User: The target is an ArsR family transcriptional regulator from Desulfobulbaceae.

Target sequence: MRIYDLVMKDIADILKGLSEEVRLRLLLLLHRHGELCVCELIGALGLPQSTISRHLAYLKHSGWVTGSRRGAWMHYRLAPNPEPLRREILSALAGEAKNRAEVQQDEVNLALYLQNKTNQERCR

Starting minibinder: HEAEEDLIEGVEWLEEQAAGGGGMDIDDLMDYLNALMEDVAEDPTLPRRSRRRMLRRLRRTRRRLRAQ

Predicted complex (target, then binder):
């Protein structure tokens, strides 16, 4: 791996992926929970499916997440083998965010979604 | 603020991806486009004129993406 080839434009592009509240909230959920399906992310954030899909596509293009189709549903996770910069940034954001009301509400909503679904209604 | 503003931002963003060739995976763009068409078609708060205009733009964008 040639981490020394990262130029300032690459760093700016990495950070641009984070310049939206919705994308930060999505990343923090994936950081804590590992892999989640799109319907679980919708349930947690309470936003329209297309809004969630748009931001996930952006995060995938910018190298923050990867997706895979499992049955009828897309599942997302943090991209494997991230550049050290991404790992450090996400760790710092997770530490800062843990006490934020918006992040805590997303976690509550996710837990309620998972608790109230039957197996046939879950993406898994 | 409004669901309409969020939807129109998505339409505009998708048009930029189709026109600019920004390197996005075409399958991801098509998945998003299809989800956006559903949300626009089914949103009860959209004025009829806005819904029709957004759907027309999305169909045009879909044709452009399919041609790639």

All structures here are models, so every effect on binding is a prediction, not a measurement.

What happens with A to G at position 35 and D to K at 39, in the binder's second helix?

Reply: A35 rests against the target's Q49 and S50, and D39 hydrogen-bonds to that serine. The mutant ranks worse, with no reliable placement. Glycine may loosen the helix, and lysine cannot accept aspartate's hydrogen bonds.

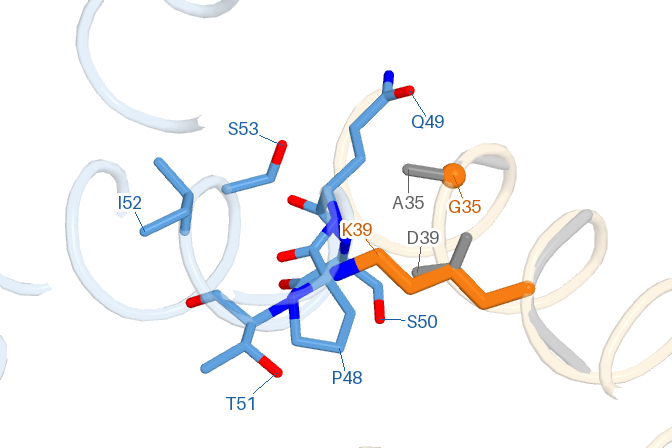
Positions 35 and 39 overlaid on the earlier pose near Q49 and S50, with old side chains gray, new ones orange and target residues blue. The close-ups each come from a single predicted structure, whose polar contacts are dashed; some don't hold up in repeat predictions, and the text doesn't count them.

User: And G to S at 10, in the first helix?

Reply: G10 only grazes the target's R54. The ranking is essentially unchanged, and serine stays just as peripheral, so the starting design remains the working design.

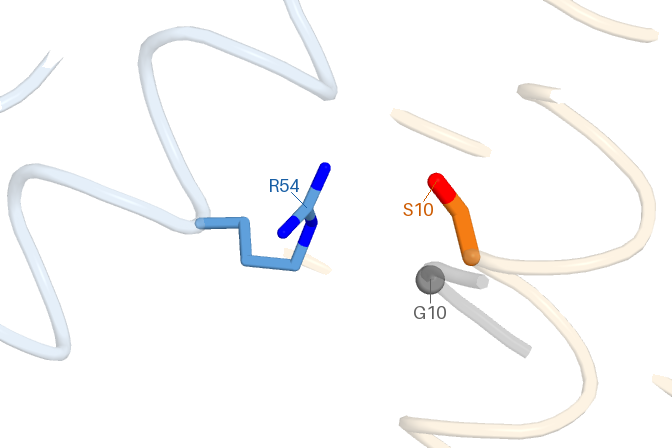
G to S at 10, beside target R54.

User: L to D at 36, with D to E at 39?

Reply: Both original residues contact the target's S50. This pair is expected to hurt, and its docking is uncertain. Putting a charge where leucine packed may be costly.

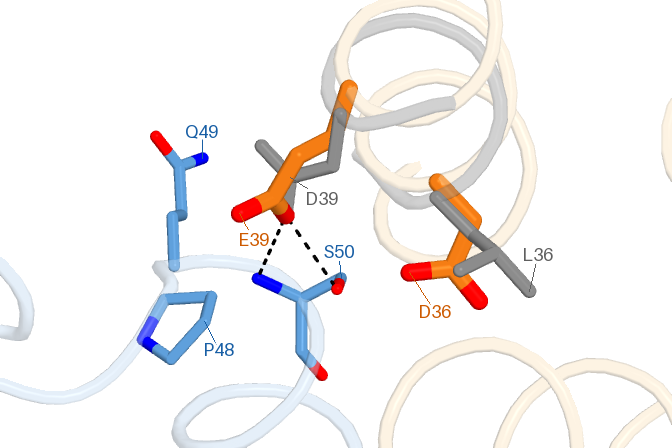
Mutations at 36 and 39, near target P48, Q49 and S50.

User: D to F at 6, W to F at 13, G to I at 22 and D to W at 28?

Reply: On the target, D6 brushes T51 and R54, W13 lies against R54, G22's backbone hydrogen-bonds to H61, and D28 forms a salt bridge with K60. The mutant ranks worse and finds no convincing pose. Losing the bridge or the flexible loop glycine could explain it.

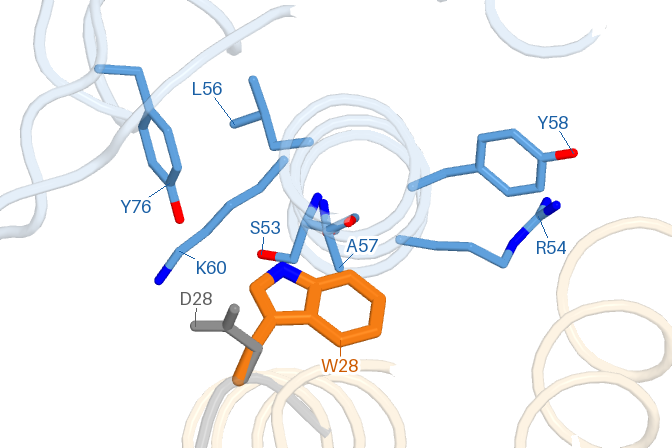
D to W at 28, overlaid on the earlier pose near target A57 and K60.

User: What about W to E at 13 alone?

Reply: This removes the first-helix tryptophan lying against the target's R54. It ranks far better and becomes the working design. E13 forms a salt bridge with R54, suggesting that this arginine prefers an opposite charge to an aromatic ring here. The binder's M24 also gains target Y58 and its D25 pairs with K60, although its Y32 stops hydrogen-bonding to R54.

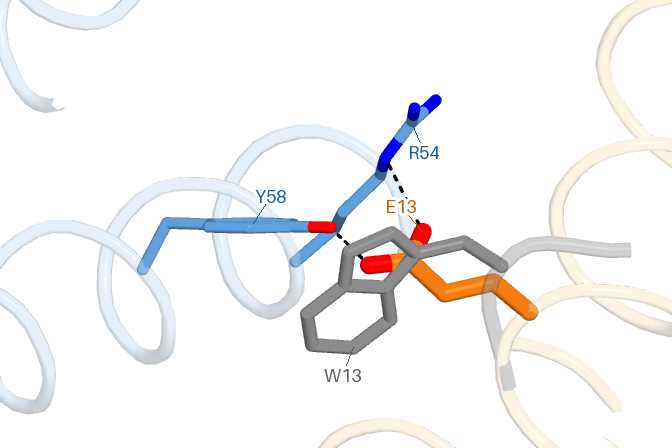
W to E at 13, with target R54 and Y58.

User: E to L at 9, E to K at 13, D to N at 25 and L to F at 36?

Reply: E9 skims the target's R54, E13 and D25 pair with its R54 and K60, and L36 meets its S50. These mutations are expected to hurt badly, leaving no dependable pose. Both salt bridges become impossible, and lysine probably repels R54.

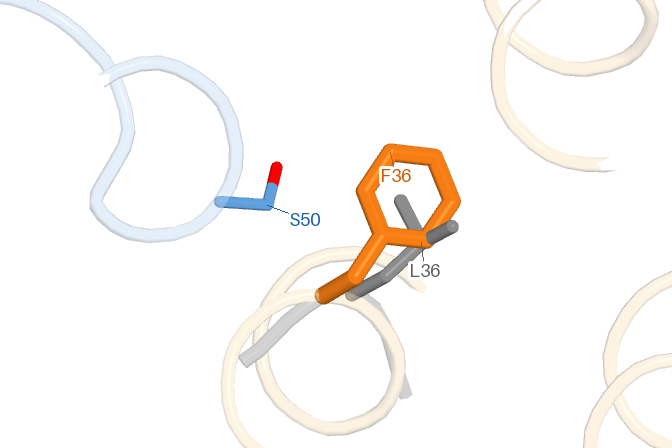
L to F at 36, overlaid on the earlier pose by target S50.

User: Y to V at 32 with D to E at 39?

Reply: Y32 covers the target's S50 and R54, while D39 hydrogen-bonds to S50. The result ranks far worse. With no trustworthy pose, the contacts cannot say why.

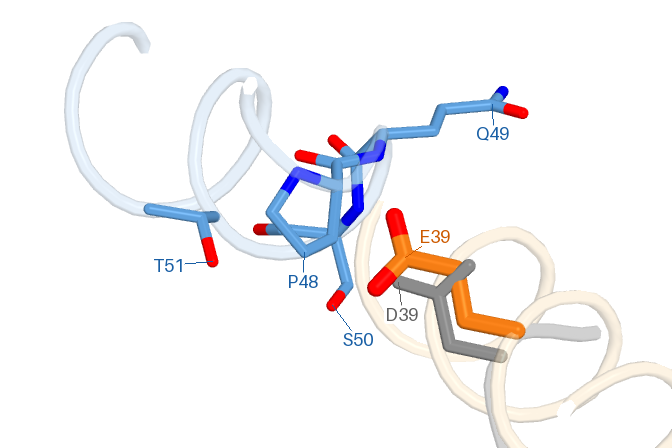
D to E at 39, overlaid on the earlier pose near target Q49 and S50.

User: E to R at 9, E to D at 13, A to S at 35 and E to D at 38?

Reply: E9 lies near the target's R54 and E13 pairs with it; A35 touches its Q49 and S50, and E38 brushes Q49. This mutant ranks worse. R9 brings a positive charge close to R54, while the shorter D13 trades the salt bridge for a hydrogen bond to target Y58. S35 keeps alanine's contacts, but D38 has no lasting partner and the binder's Y32 leaves S50. Poorer charge matching is a likely cause.

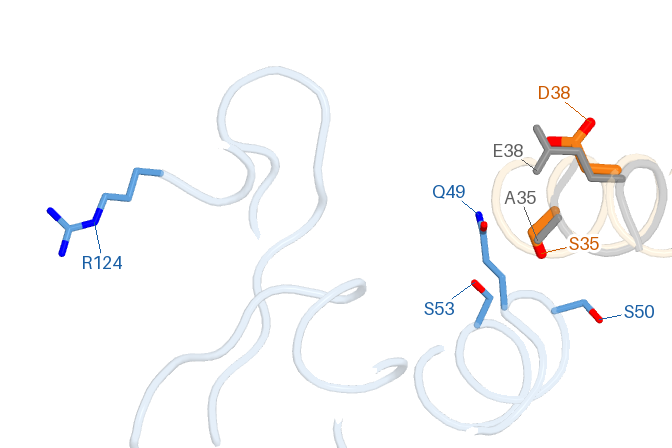
Mutations at 35 and 38, near target Q49, S50 and S53.

User: M to F at 24 and T to V at 45, both in loops?

Reply: M24 sits against the target's A57, Y58 and H61; T45 makes no lasting contact. The pair is expected to help and joins the working design. F24 occupies the same patch, where a ring may suit the aromatic neighbors, and V45 stays off the interface, though neither mutation is tested alone. The binder's E13 now also packs against R54, while its D39 loses packing with S50.

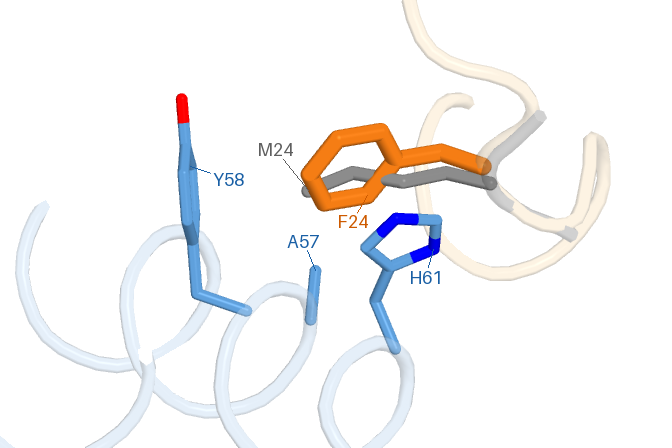
M to F at 24, against target A57, Y58 and H61.

User: D to R at 28, D to F at 31, L to Q at 36 and E to D at 38?

Reply: D28 and D31 pair with the target's K60 and R69, L36 touches its S50, and E38 now hydrogen-bonds to its Q49. The mutant ranks much worse, without a settled pose. Arginine facing K60 is a plausible culprit.

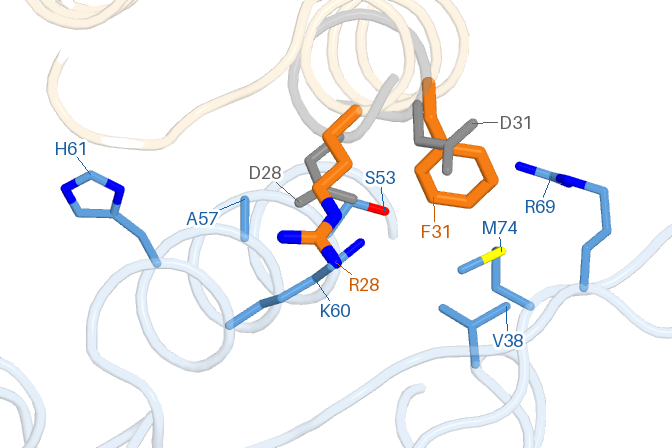
Mutations at 28 and 31, overlaid on the earlier pose near target K60, R69 and M74.

User: E to Q at 2, Q to F at 17, D to E at 27 and D to M at 31?

Reply: Only D31 has a steady partner, the target's R69. This set ranks better and is carried forward. The longer E27 takes over the R69 salt bridge, M31 meets target M74, and F17 lies against target Y58. Q2 stays free, and the binder's Y32 loses S50. Adding hydrophobic contact while preserving the charge pair probably explains the gain.

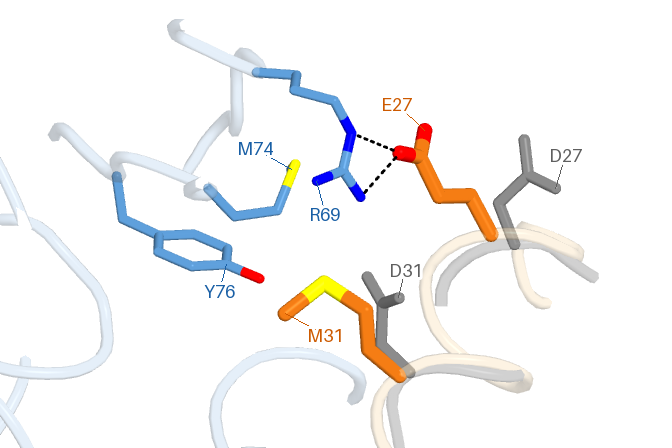
Mutations at 27 and 31, with target R69, M74 and Y76.

User: F to A at 17, E to D at 27, and both E at 38 and D at 39 to F?

Reply: F17 contacts the target's Y58, E27 its R69, and E38 and D39 hydrogen-bond to its Q49 and S50. A large drop in rank follows, and placement becomes unreliable. Phenylalanine side chains cannot replace those hydrogen bonds, and alanine likely falls short of Y58.

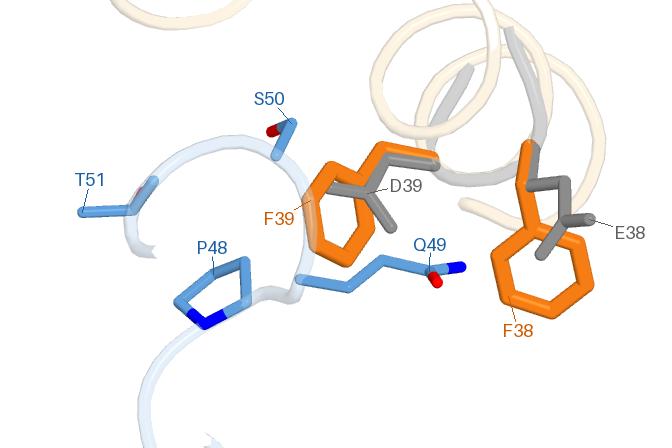
Phenylalanines at 38 and 39, overlaid on the earlier pose near target Q49 and S50.

User: Just D to V at 28?

Reply: D28, in the second helix, nestles against the target's A57 and K60 and pairs with the lysine's charge. This single mutation is expected to hurt greatly, and no credible pose remains. The salt bridge appears important, though valine is also a poor helix former.

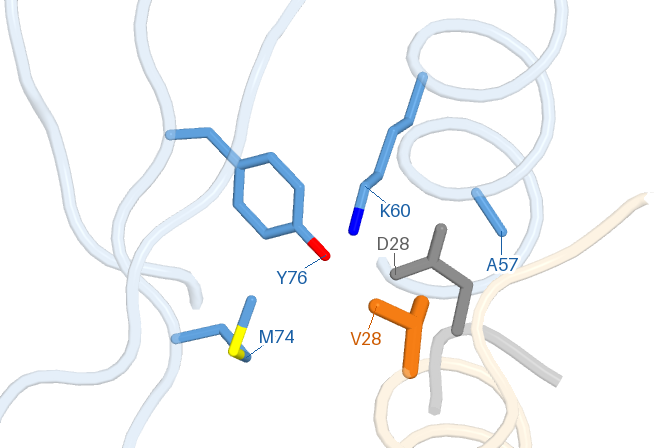
D to V at 28, near target A57 and K60.

User: Q to M at 2, F to S at 24, M to N at 31 and Y to E at 32?

Reply: Q2 is free, F24 fills the target's A57, Y58 and H61 patch, M31 meets its M74, and Y32 its S53 and R54. The mutant ranks far worse, with uncertain docking. The polar replacements probably strip away too much hydrophobic packing.

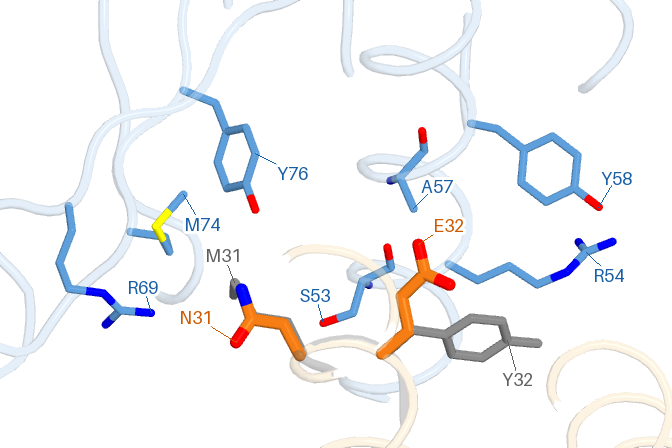
Mutations at 31 and 32, overlaid on the earlier pose near target S53, R54 and M74.

User: E to Y at 13, E to S at 27, Y to F at 32 and L to Y at 36?

Reply: E13 pairs with the target's R54 and hydrogen-bonds to its Y58, E27 pairs with its R69, Y32 touches S53 and R54, and L36 touches S50. Together these are expected to hurt severely, and the models give no firm pose. Removing both acids likely contributes.

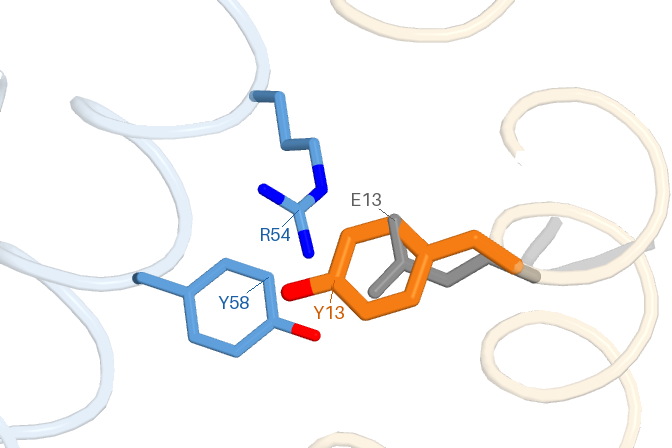
E to Y at 13, overlaid on the earlier pose by target R54 and Y58.

User: D to W at 28, M to L at 31, Y to Q at 32 and A to T at 35?

Reply: The originals contact the target's A57 and K60, M74, S53 and R54, and Q49 and S50, respectively. This ranks far worse and cannot be placed reliably. Losing D28 may suffice, given the valine result.

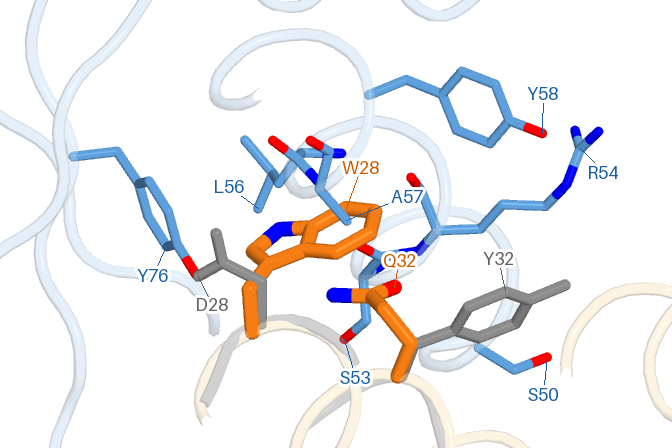
Mutations at 28 and 32, overlaid on the earlier pose near target S53, R54 and A57.

User: A to S at 3, Y to V at 32 and D to E at 39?

Reply: A3 has no steady partner, Y32 lies on the target's S53 and R54, and D39 hydrogen-bonds to its S50. This mutant ranks better and becomes the working design. S3 stays free, V32 keeps tyrosine's partners, and E39 holds S50 while also reaching the backbone of target Q49. The binder's F17 gains R54, while its E13 releases Y58.

The same mutations at 32 and 39 ranked far worse earlier. Packing added since then may make tyrosine dispensable, but a role for S3 cannot be excluded.

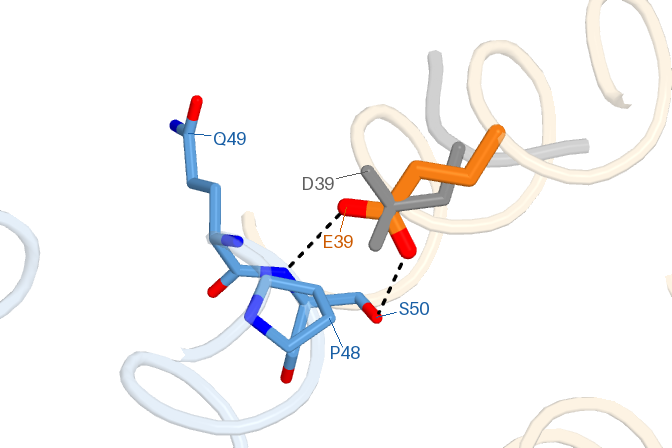
D to E at 39, with target P48, Q49 and S50.

User: Which design is best overall?

Reply: This latest one, which ranks far better than the start and has a confidently predicted interface: HQSEEDLIEGVEELEEFAAGGGGFDIEDLMMVLNALMEEVAEDPVLPRRSRRRMLRRLRRTRRRLRAQ

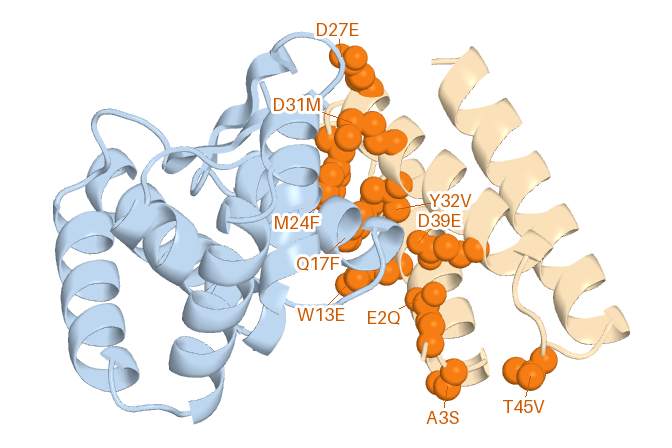
The final complex, with the target pale blue, the binder pale orange and mutated side chains as orange spheres.

User: What does this target want from a binder?

Reply: The predictions favor acids facing its positive charges: binder E13 at R54, D25 and D28 at K60, and E27 at R69. Single mutations support positions 13 and 28 most directly.

They also favor hydrophobic packing, with binder F17 against the target's R54 and Y58, F24 against A57, Y58 and H61, and M31 against M74. Position 32 can be tyrosine or, in the right context, valine. Around the target's Q49 and S50, the models favor small A35, nonpolar L36 and a hydrogen-bonding acid at 39.

They argue against positive charges facing R54 or K60, replacing D28, and making the hydrophobic positions polar, although most of that evidence comes from combined mutations.